A phenylalanine on a helix of the target, with a proline a turn before it and lysines a turn after, gives this binding site its character: a greasy patch with a charged edge. The target is an RCK N-terminal domain-containing protein from Chloroflexota, and its partner here is a minibinder of 63 residues. All structures, and all verdicts on whether binding rises, falls or stays level, are computed rather than measured.

Target sequence: MKISIIGISQLTDFVLDNIINHSDEINIYSDSRNFDFENKNLTKKNVSIFTDKNIDDNLKKICETSDVLFFLSDSDPFNVFSYKKCLVYNPSTKSVFQITDRDIYEMYKDKKYPVISLFDLKEDDYLYLIKE

Starting binder sequence: MIELKKKLLKETKTFKEAIENFGKLPPDEFDEFLEIVDDVEDDEEFLEKFKEFIEKKIEEEEQ

Folding the sequences together gives this model.
Amino acid sequence: MKISIIGISQLTDFVLDNIINHSDEINIYSDSRNFDFENKNLTKKNVSIFTDKNIDDNLKKICETSDVLFFLSDSDPFNVFSYKKCLVYNPSTKSVFQITDRDIYEMYKDKKYPVISLFDLKEDDYLYLIKE
Amino acid sequence: MIELKKKLLKETKTFKEAIENFGKLPPDEFDEFLEIVDDVEDDEEFLEKFKEFIEKKIEEEEQ
Repeated sequence: MKISIIGISQLTDFVLDNIINHSDEINIYSDSRNFDFENKNLTKKNVSIFTDKNIDDNLKKICETSDVLFFLSDSDPFNVFSYKKCLVYNPSTKSVFQITDRDIYEMYKDKKYPVISLFDLKEDDYLYLIKE
Repeated sequence: MIELKKKLLKETKTFKEAIENFGKLPPDEFDEFLEIVDDVEDDEEFLEKFKEFIEKKIEEEEQ
């Protein structure tokens, strides 16, 4: 199973800790803030971090080669728009996205979008994507 | 606010700026615009639709 994490935030740190034992390959992509990110799992052989790629230019390939996608940047609009683009690029890909604004989060949760956030994070909101 | 939207329109010239400024919209407008771009794959189309959306909101408030 290939898991791709798009963007780095405080939620990225938490999610990585919880998924590390459920995947053969975890790829993390960031275009700006990766040097502030420290996580004990970054030294593991199945984890790679890519900071020199333009995410917008590579998103289609990332979506097409990933089994599970996490859109976890600090930018709510980037997360939701990238999530929607990946639904078009690879309809069979399983994904969730972060929304940090409480009002927007609740609105999308009520609409049954696969949205997650630190202030209401439950394992059931994302671990179902990686469990068989 | 019309003044916020005029500022956003002036400052938005690229896709990355459109994404950033999209996040500054009130929640109702954020959701409205997301539905407008629901089937948009192209970054330049996103940018043009964002500018059009902001222009429309400015016109509605000037009435």

At the start, F15, I19 and F22 of binder helix 2 cover the target's P77, F78 and F81, and F46 of helix 4 also meets F81. From binder helix 3, P27, F30 and L34 lie across a neighboring surface that includes the target's V80, I104 and Y108. The binder's D31, D38 and D43 form salt bridges with the target's K111, K84 and K85, respectively. Every mutation below is made in the binder, on the best design so far.

For the variant with F to V at position 22, the predicted binding affinity improves. Both side chains rest against the target's P77 from helix 2, so the large ring is not needed for that contact. The smaller valine may let the binder settle differently: its D31 gains the target's Y108 and its E35 hydrogen-bonds to Y113, although I19 leaves P77 and L34 leaves K84. V22 is carried forward.

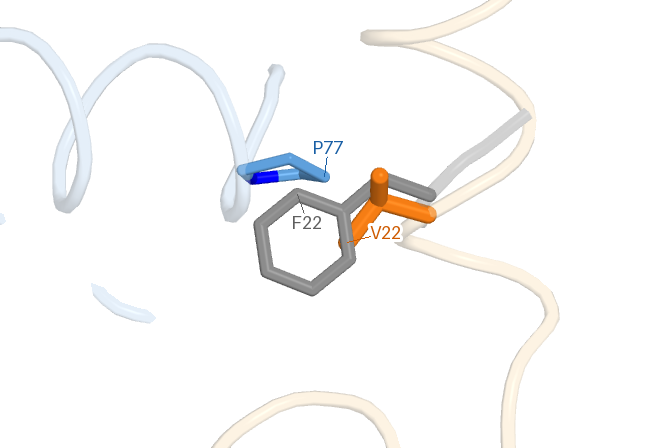
F to V at position 22 beside the target's P77, with the old side chain in gray, the new one in orange and target residues in blue. In every panel, a dashed line is a polar contact in that particular model; the description keeps to bonds found in a majority of the models.

The binder with I to G at position 19 is predicted to fall far short of the best design so far. Isoleucine lies against the target's F78 and F81, whereas the glycine variant cannot be placed reliably. Glycine offers those rings no side chain and may also loosen helix 2.

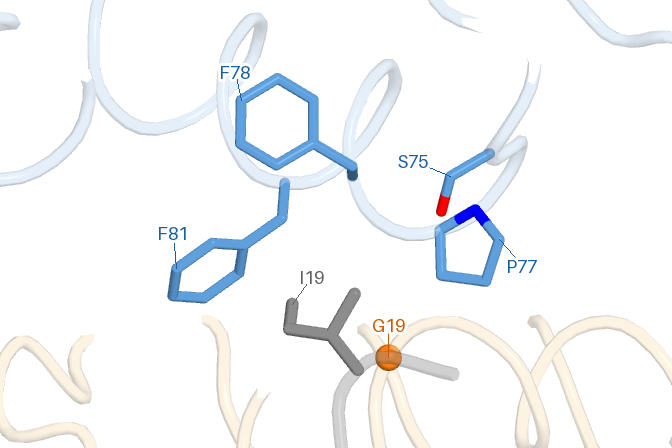
I to G at position 19, with the target's P77, F78 and F81.

Bearing L to K at position 34, the binder is expected to bind much less strongly. This helix 3 leucine touches the target's V80 and F81, and with lysine no dependable binding mode emerges. Burying a charge on that nonpolar surface, close to the target's K84, is probably costly.

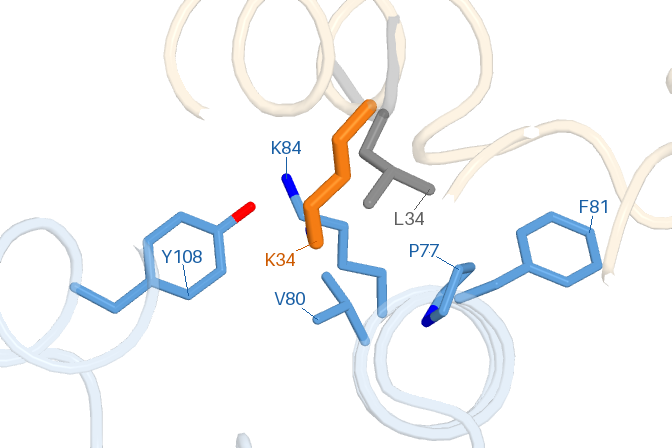
L to K at position 34, laid onto the earlier design's pose near the target's V80, F81 and K84.

With V to A at position 22, the computed affinity declines sharply. Alanine still reaches the target's P77, but the binder's D31 loses the target's Y108, and its E35 loses a salt bridge to K84. Since valine beats both phenylalanine and alanine, the position seems to suit an intermediate size.

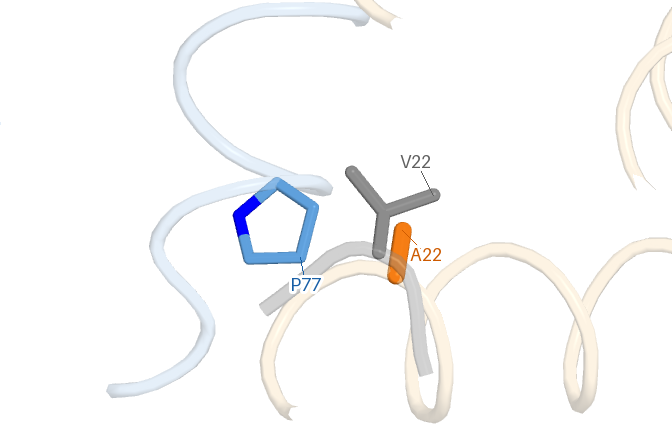
V to A at position 22, next to the target's P77.

The binder with E to D at position 35 and D to A at position 38 is predicted to outbind the best design so far. On helix 3, the shorter D35 keeps the salt bridge to the target's K84 and now lies against it, giving up the hydrogen bond to Y113. In the following loop, A38 trades a salt bridge for nonpolar contact with the same lysine, while the binder's D31 gains a bridge to it. A lysine has a hydrocarbon stem as well as a charged tip, and this arrangement may serve both. Neither mutation can be credited alone, and both are kept.

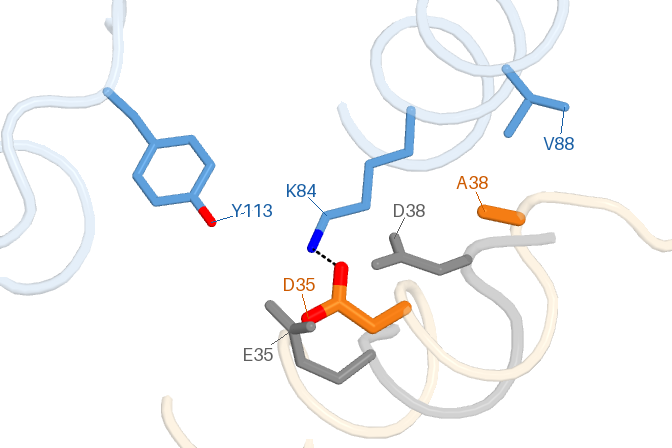
E to D at position 35 and D to A at position 38, with the target's K84, V88 and Y113.

Carrying I to L at position 19, the binder binds more strongly in the prediction. Leucine touches the target's P77, F78 and F81 just as isoleucine does, and farther away the binder's E41 comes to rest on the target's Y89. The local contacts do not explain the gain, though leucine's different branching and greater liking for helices could contribute. L19 is kept.

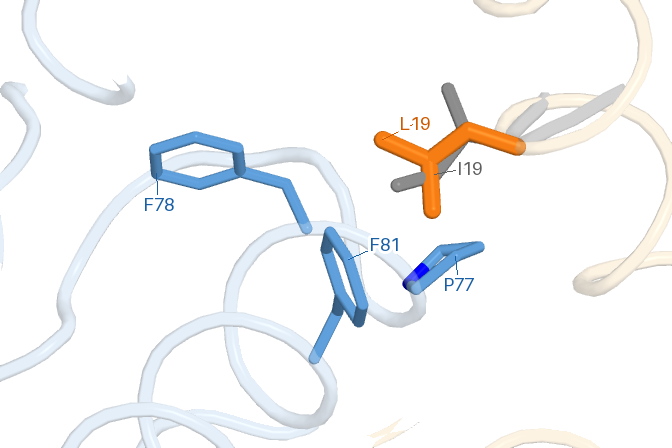
I to L at position 19, against the target's P77, F78 and F81.

For the variant with L to Y at both positions 19 and 34, the modelled affinity declines. Y19 keeps leucine's partners and adds a hydrogen bond to the backbone of the target's F78, while Y34 leaves the target's V80 and reaches K85. The binder shifts, pulling its F15 off F81 and its P27 off D103 and I104. The new contacts apparently do not repay that displacement.

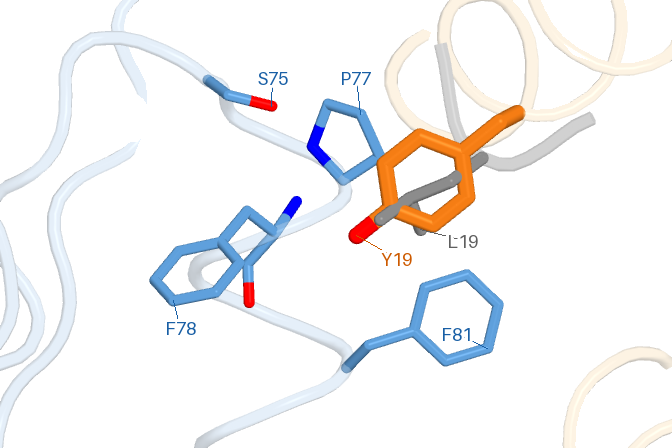
L to Y at position 19, with the target's P77, F78 and F81.

The binder with L to Q at position 19 is expected to underperform the best design so far. Glutamine holds on to the target's F78 but loses P77 and F81, and the binder's F15 also parts from F81. Although close to leucine in size, a polar amide is probably a poor partner for these rings.

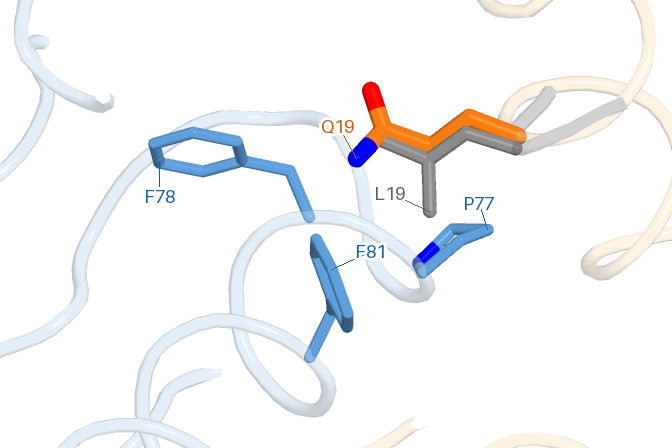
L to Q at position 19, near the target's P77, F78 and F81.

Bearing E to A at position 41, the binder is predicted to bind less strongly. This loop glutamate lies along the target's Y89 and hydrogen-bonds to it, whereas alanine makes no lasting contact. A polar interaction outside the greasy patch thus appears to be worth keeping.

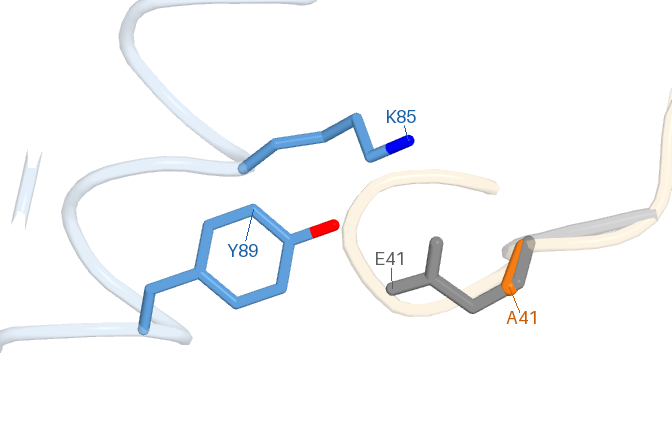
E to A at position 41, with the target's K85 and Y89.

With A to K at position 38, the predicted affinity drops steeply. Alanine sits directly against the target's K84, and the lysine variant finds no convincing placement. A long, positive side chain here would likely both crowd and repel that lysine.

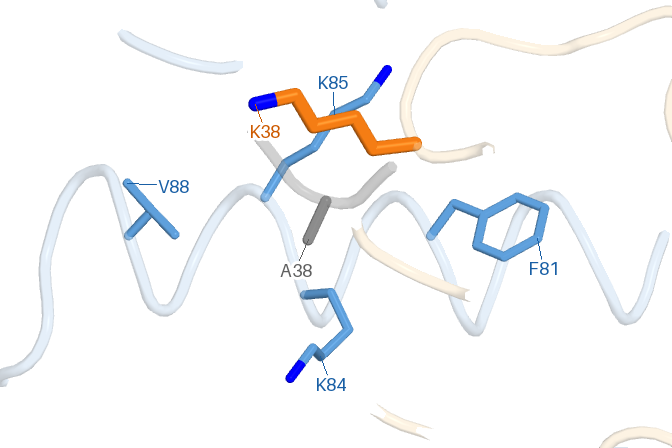
A to K at position 38, among the target's F81, K84, K85 and V88.

The binder with L to D at position 34 trails the best design so far by a wide computed margin. Aspartate forms a salt bridge with the target's K84 and a hydrogen bond with Y108, but abandons V80. The binder also moves, and its F15 loses the target's F81. Attractive as the polar bonds look, they seem unable to replace leucine's nonpolar fit.

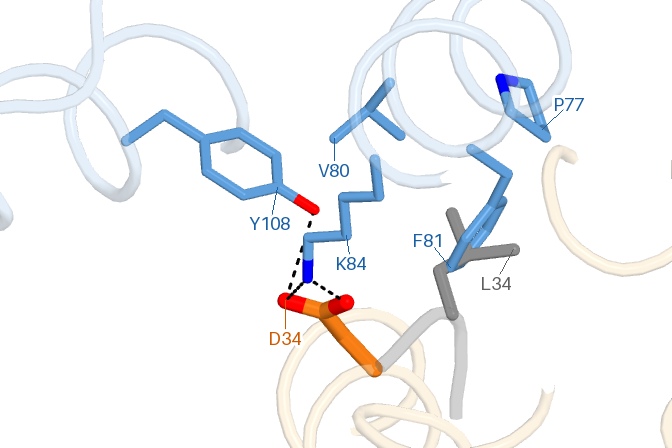
L to D at position 34, with the target's V80, F81, K84 and Y108.

Carrying K to A at position 16 and A to K at position 38, the binder is expected to bind far less strongly. Position 16, on helix 2, has no stable contact with the target in either form. K38 does lie against the target's K84 here, but the binder's E41 loses Y89 and its F15 loses F81. Given its effect alone, K38 is the likelier cause.

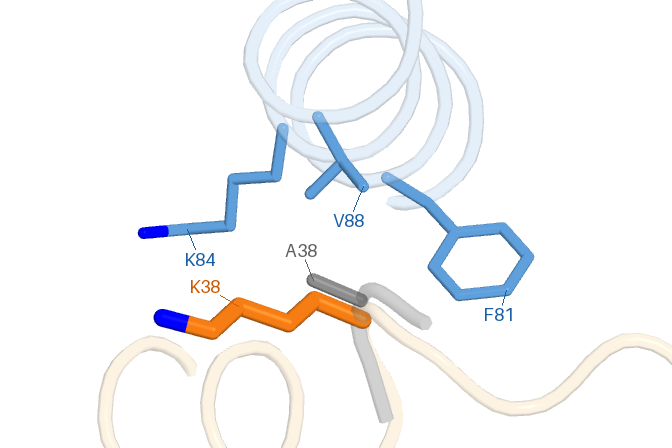
A to K at position 38, beside the target's F81, K84 and V88.

For the variant with P to W at position 27 and A to M at position 38, the modelled affinity falls greatly. The helix 3 proline fits against the target's D103, I104 and M107, and the alanine against K84. With both enlarged, no trustworthy complex is obtained. Crowding is plausible at either position, and the two effects cannot be separated.

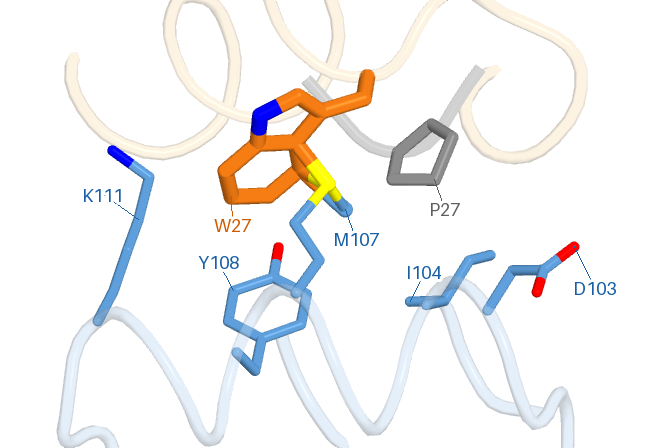
P to W at position 27, with the target's D103, I104 and M107.

The binder with L to Q at position 34 and V to Y at position 37 is predicted to lag far behind the best design so far. Both original helix 3 residues touch the target's F81, and after the mutations the binder's position is uncertain. Added polarity at 34, added bulk at 37, or both may spoil the fit around that ring.

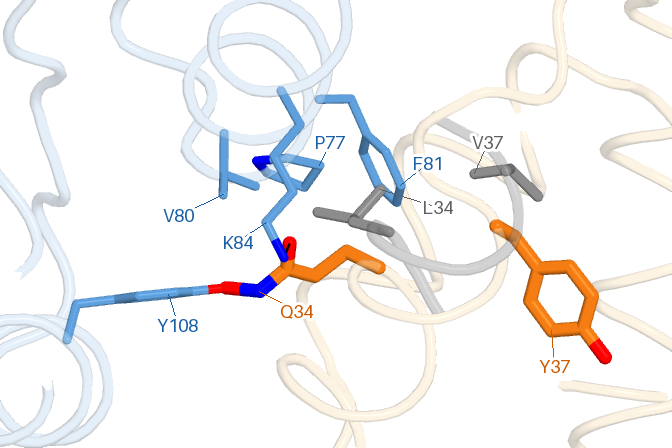
L to Q at position 34 and V to Y at position 37, near the target's V80, F81 and K84.

Bearing D to Y at position 35, the binder binds much more weakly in the prediction. Aspartate rests against the target's K84 and pairs with its charge, while the tyrosine variant has no well-defined docking. Replacing a compact acid with a large neutral ring removes the salt bridge, which probably accounts for part of the loss.

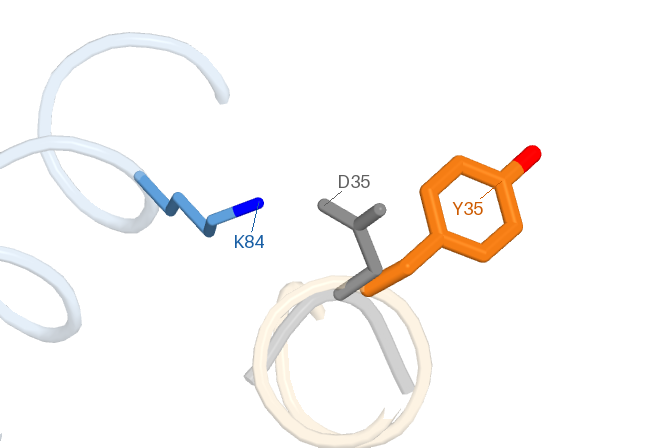
D to Y at position 35, laid onto the earlier design's pose beside the target's K84.

With D to M at position 28, the computed affinity holds steady. The helix 3 aspartate only grazes the target's M107, and methionine makes fuller contact with it. That extra contact brings no clear benefit, perhaps because it lies at the rim of the site, and the mutation is not kept.

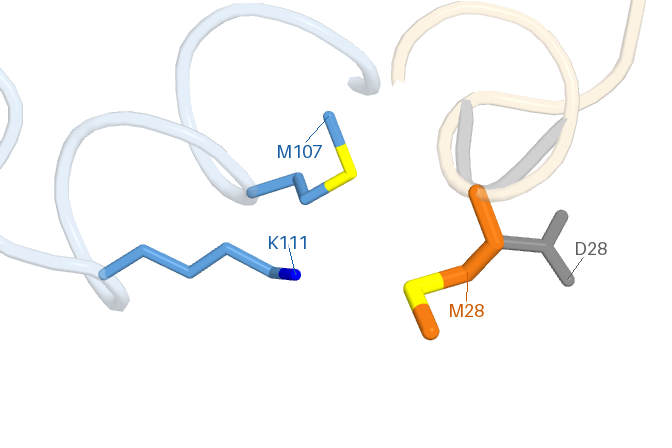
D to M at position 28, with the target's M107 and K111.

The binder with L to Y at position 34 alone is predicted to greatly underperform the best design so far. Tyrosine again exchanges the target's V80 for K85 and the binder shifts, this time taking its L19 off P77 and F78 as well as its F15 off F81. The ring seems too large for this position. The earlier double tyrosine variant loses less, which suggests that Y19 partly compensates in the shifted arrangement.

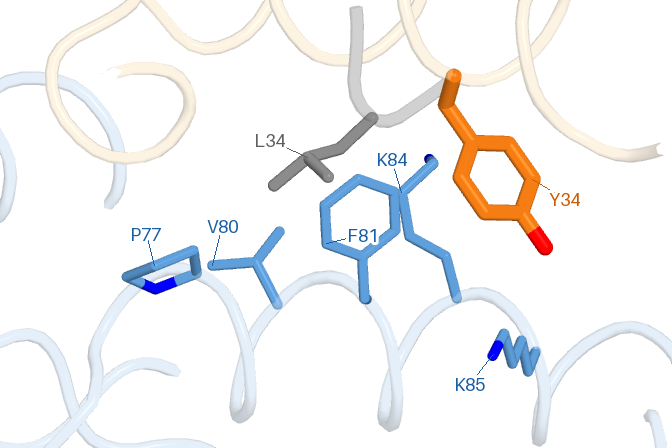
L to Y at position 34, among the target's V80, F81, K84 and K85.

Carrying L to M at position 19 and D to I at position 28, the binder is expected to bind less strongly. Methionine keeps the target's P77, F78 and F81, and isoleucine, like aspartate, merely brushes M107. Elsewhere the backbone of the binder's V40 gains a hydrogen bond to the target's K85, but its F15 loses F81 and its E41 loses Y89. These indirect losses may explain the decline, though neither mutation is tested alone.

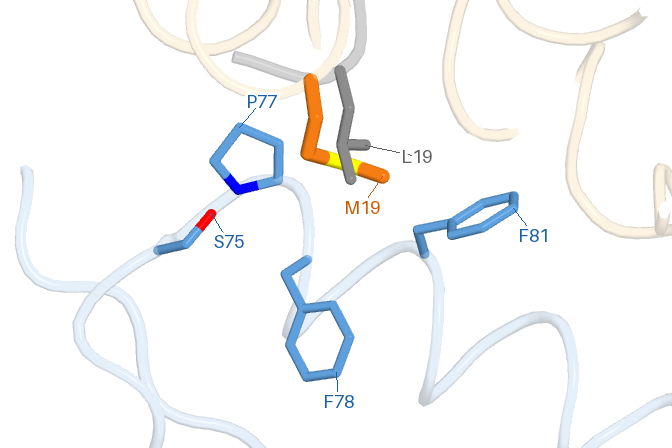
L to M at position 19, against the target's P77, F78 and F81.

For the variant with F to Y at position 30 and F to R at position 46, the predicted affinity declines sharply. Y30 hydrogen-bonds to the backbone of the target's D76 but loses Y108. R46 still touches the target's F81 and forms a salt bridge with D56, yet it also brings a positive charge close to K85. Both mutations add polarity to nonpolar contacts, and either could be responsible.

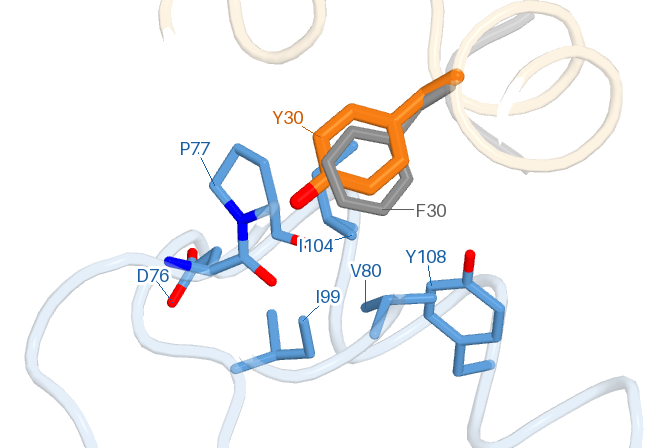
F to Y at position 30, with the target's D76, P77, V80, I104 and Y108.

The best design overall combines I to L at position 19, F to V at position 22, E to D at position 35 and D to A at position 38. It is predicted to bind far better than the start, and its interface is modelled with confidence.

Final binder sequence: MIELKKKLLKETKTFKEALENVGKLPPDEFDEFLDIVADVEDDEEFLEKFKEFIEKKIEEEEQ

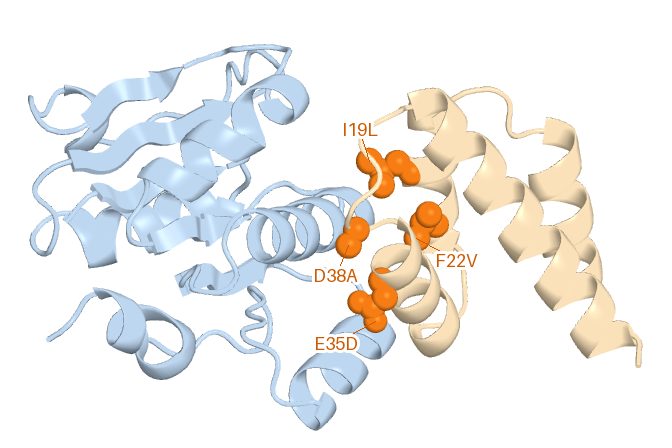
The whole final complex, with the target in pale blue, the binder in pale orange and the side chains that differ from the start as orange spheres.

For this target, the predictions favor a binder that covers the target's P77, F78, V80 and F81 with nonpolar side chains of well-matched size: leucine at 19, valine at 22 and leucine at 34. The binder's F15, V37 and F46 complete the surroundings of F81, while its P27 and F30 cover the surface around the target's I104, although none of these is varied alone. Around the target's K84, the favored arrangement is aspartate at binder positions 31 and 35 with a small alanine at 38, and a glutamate at 41 engages the target's Y89.

The predictions argue against glycine or glutamine at 19, alanine or phenylalanine at 22, a charge or a bulky ring at 34, tyrosine at 35, lysine at 38 and alanine at 41. They also suggest caution toward any new hydrogen bond or salt bridge that comes at the cost of the binder's fit on the nonpolar patch.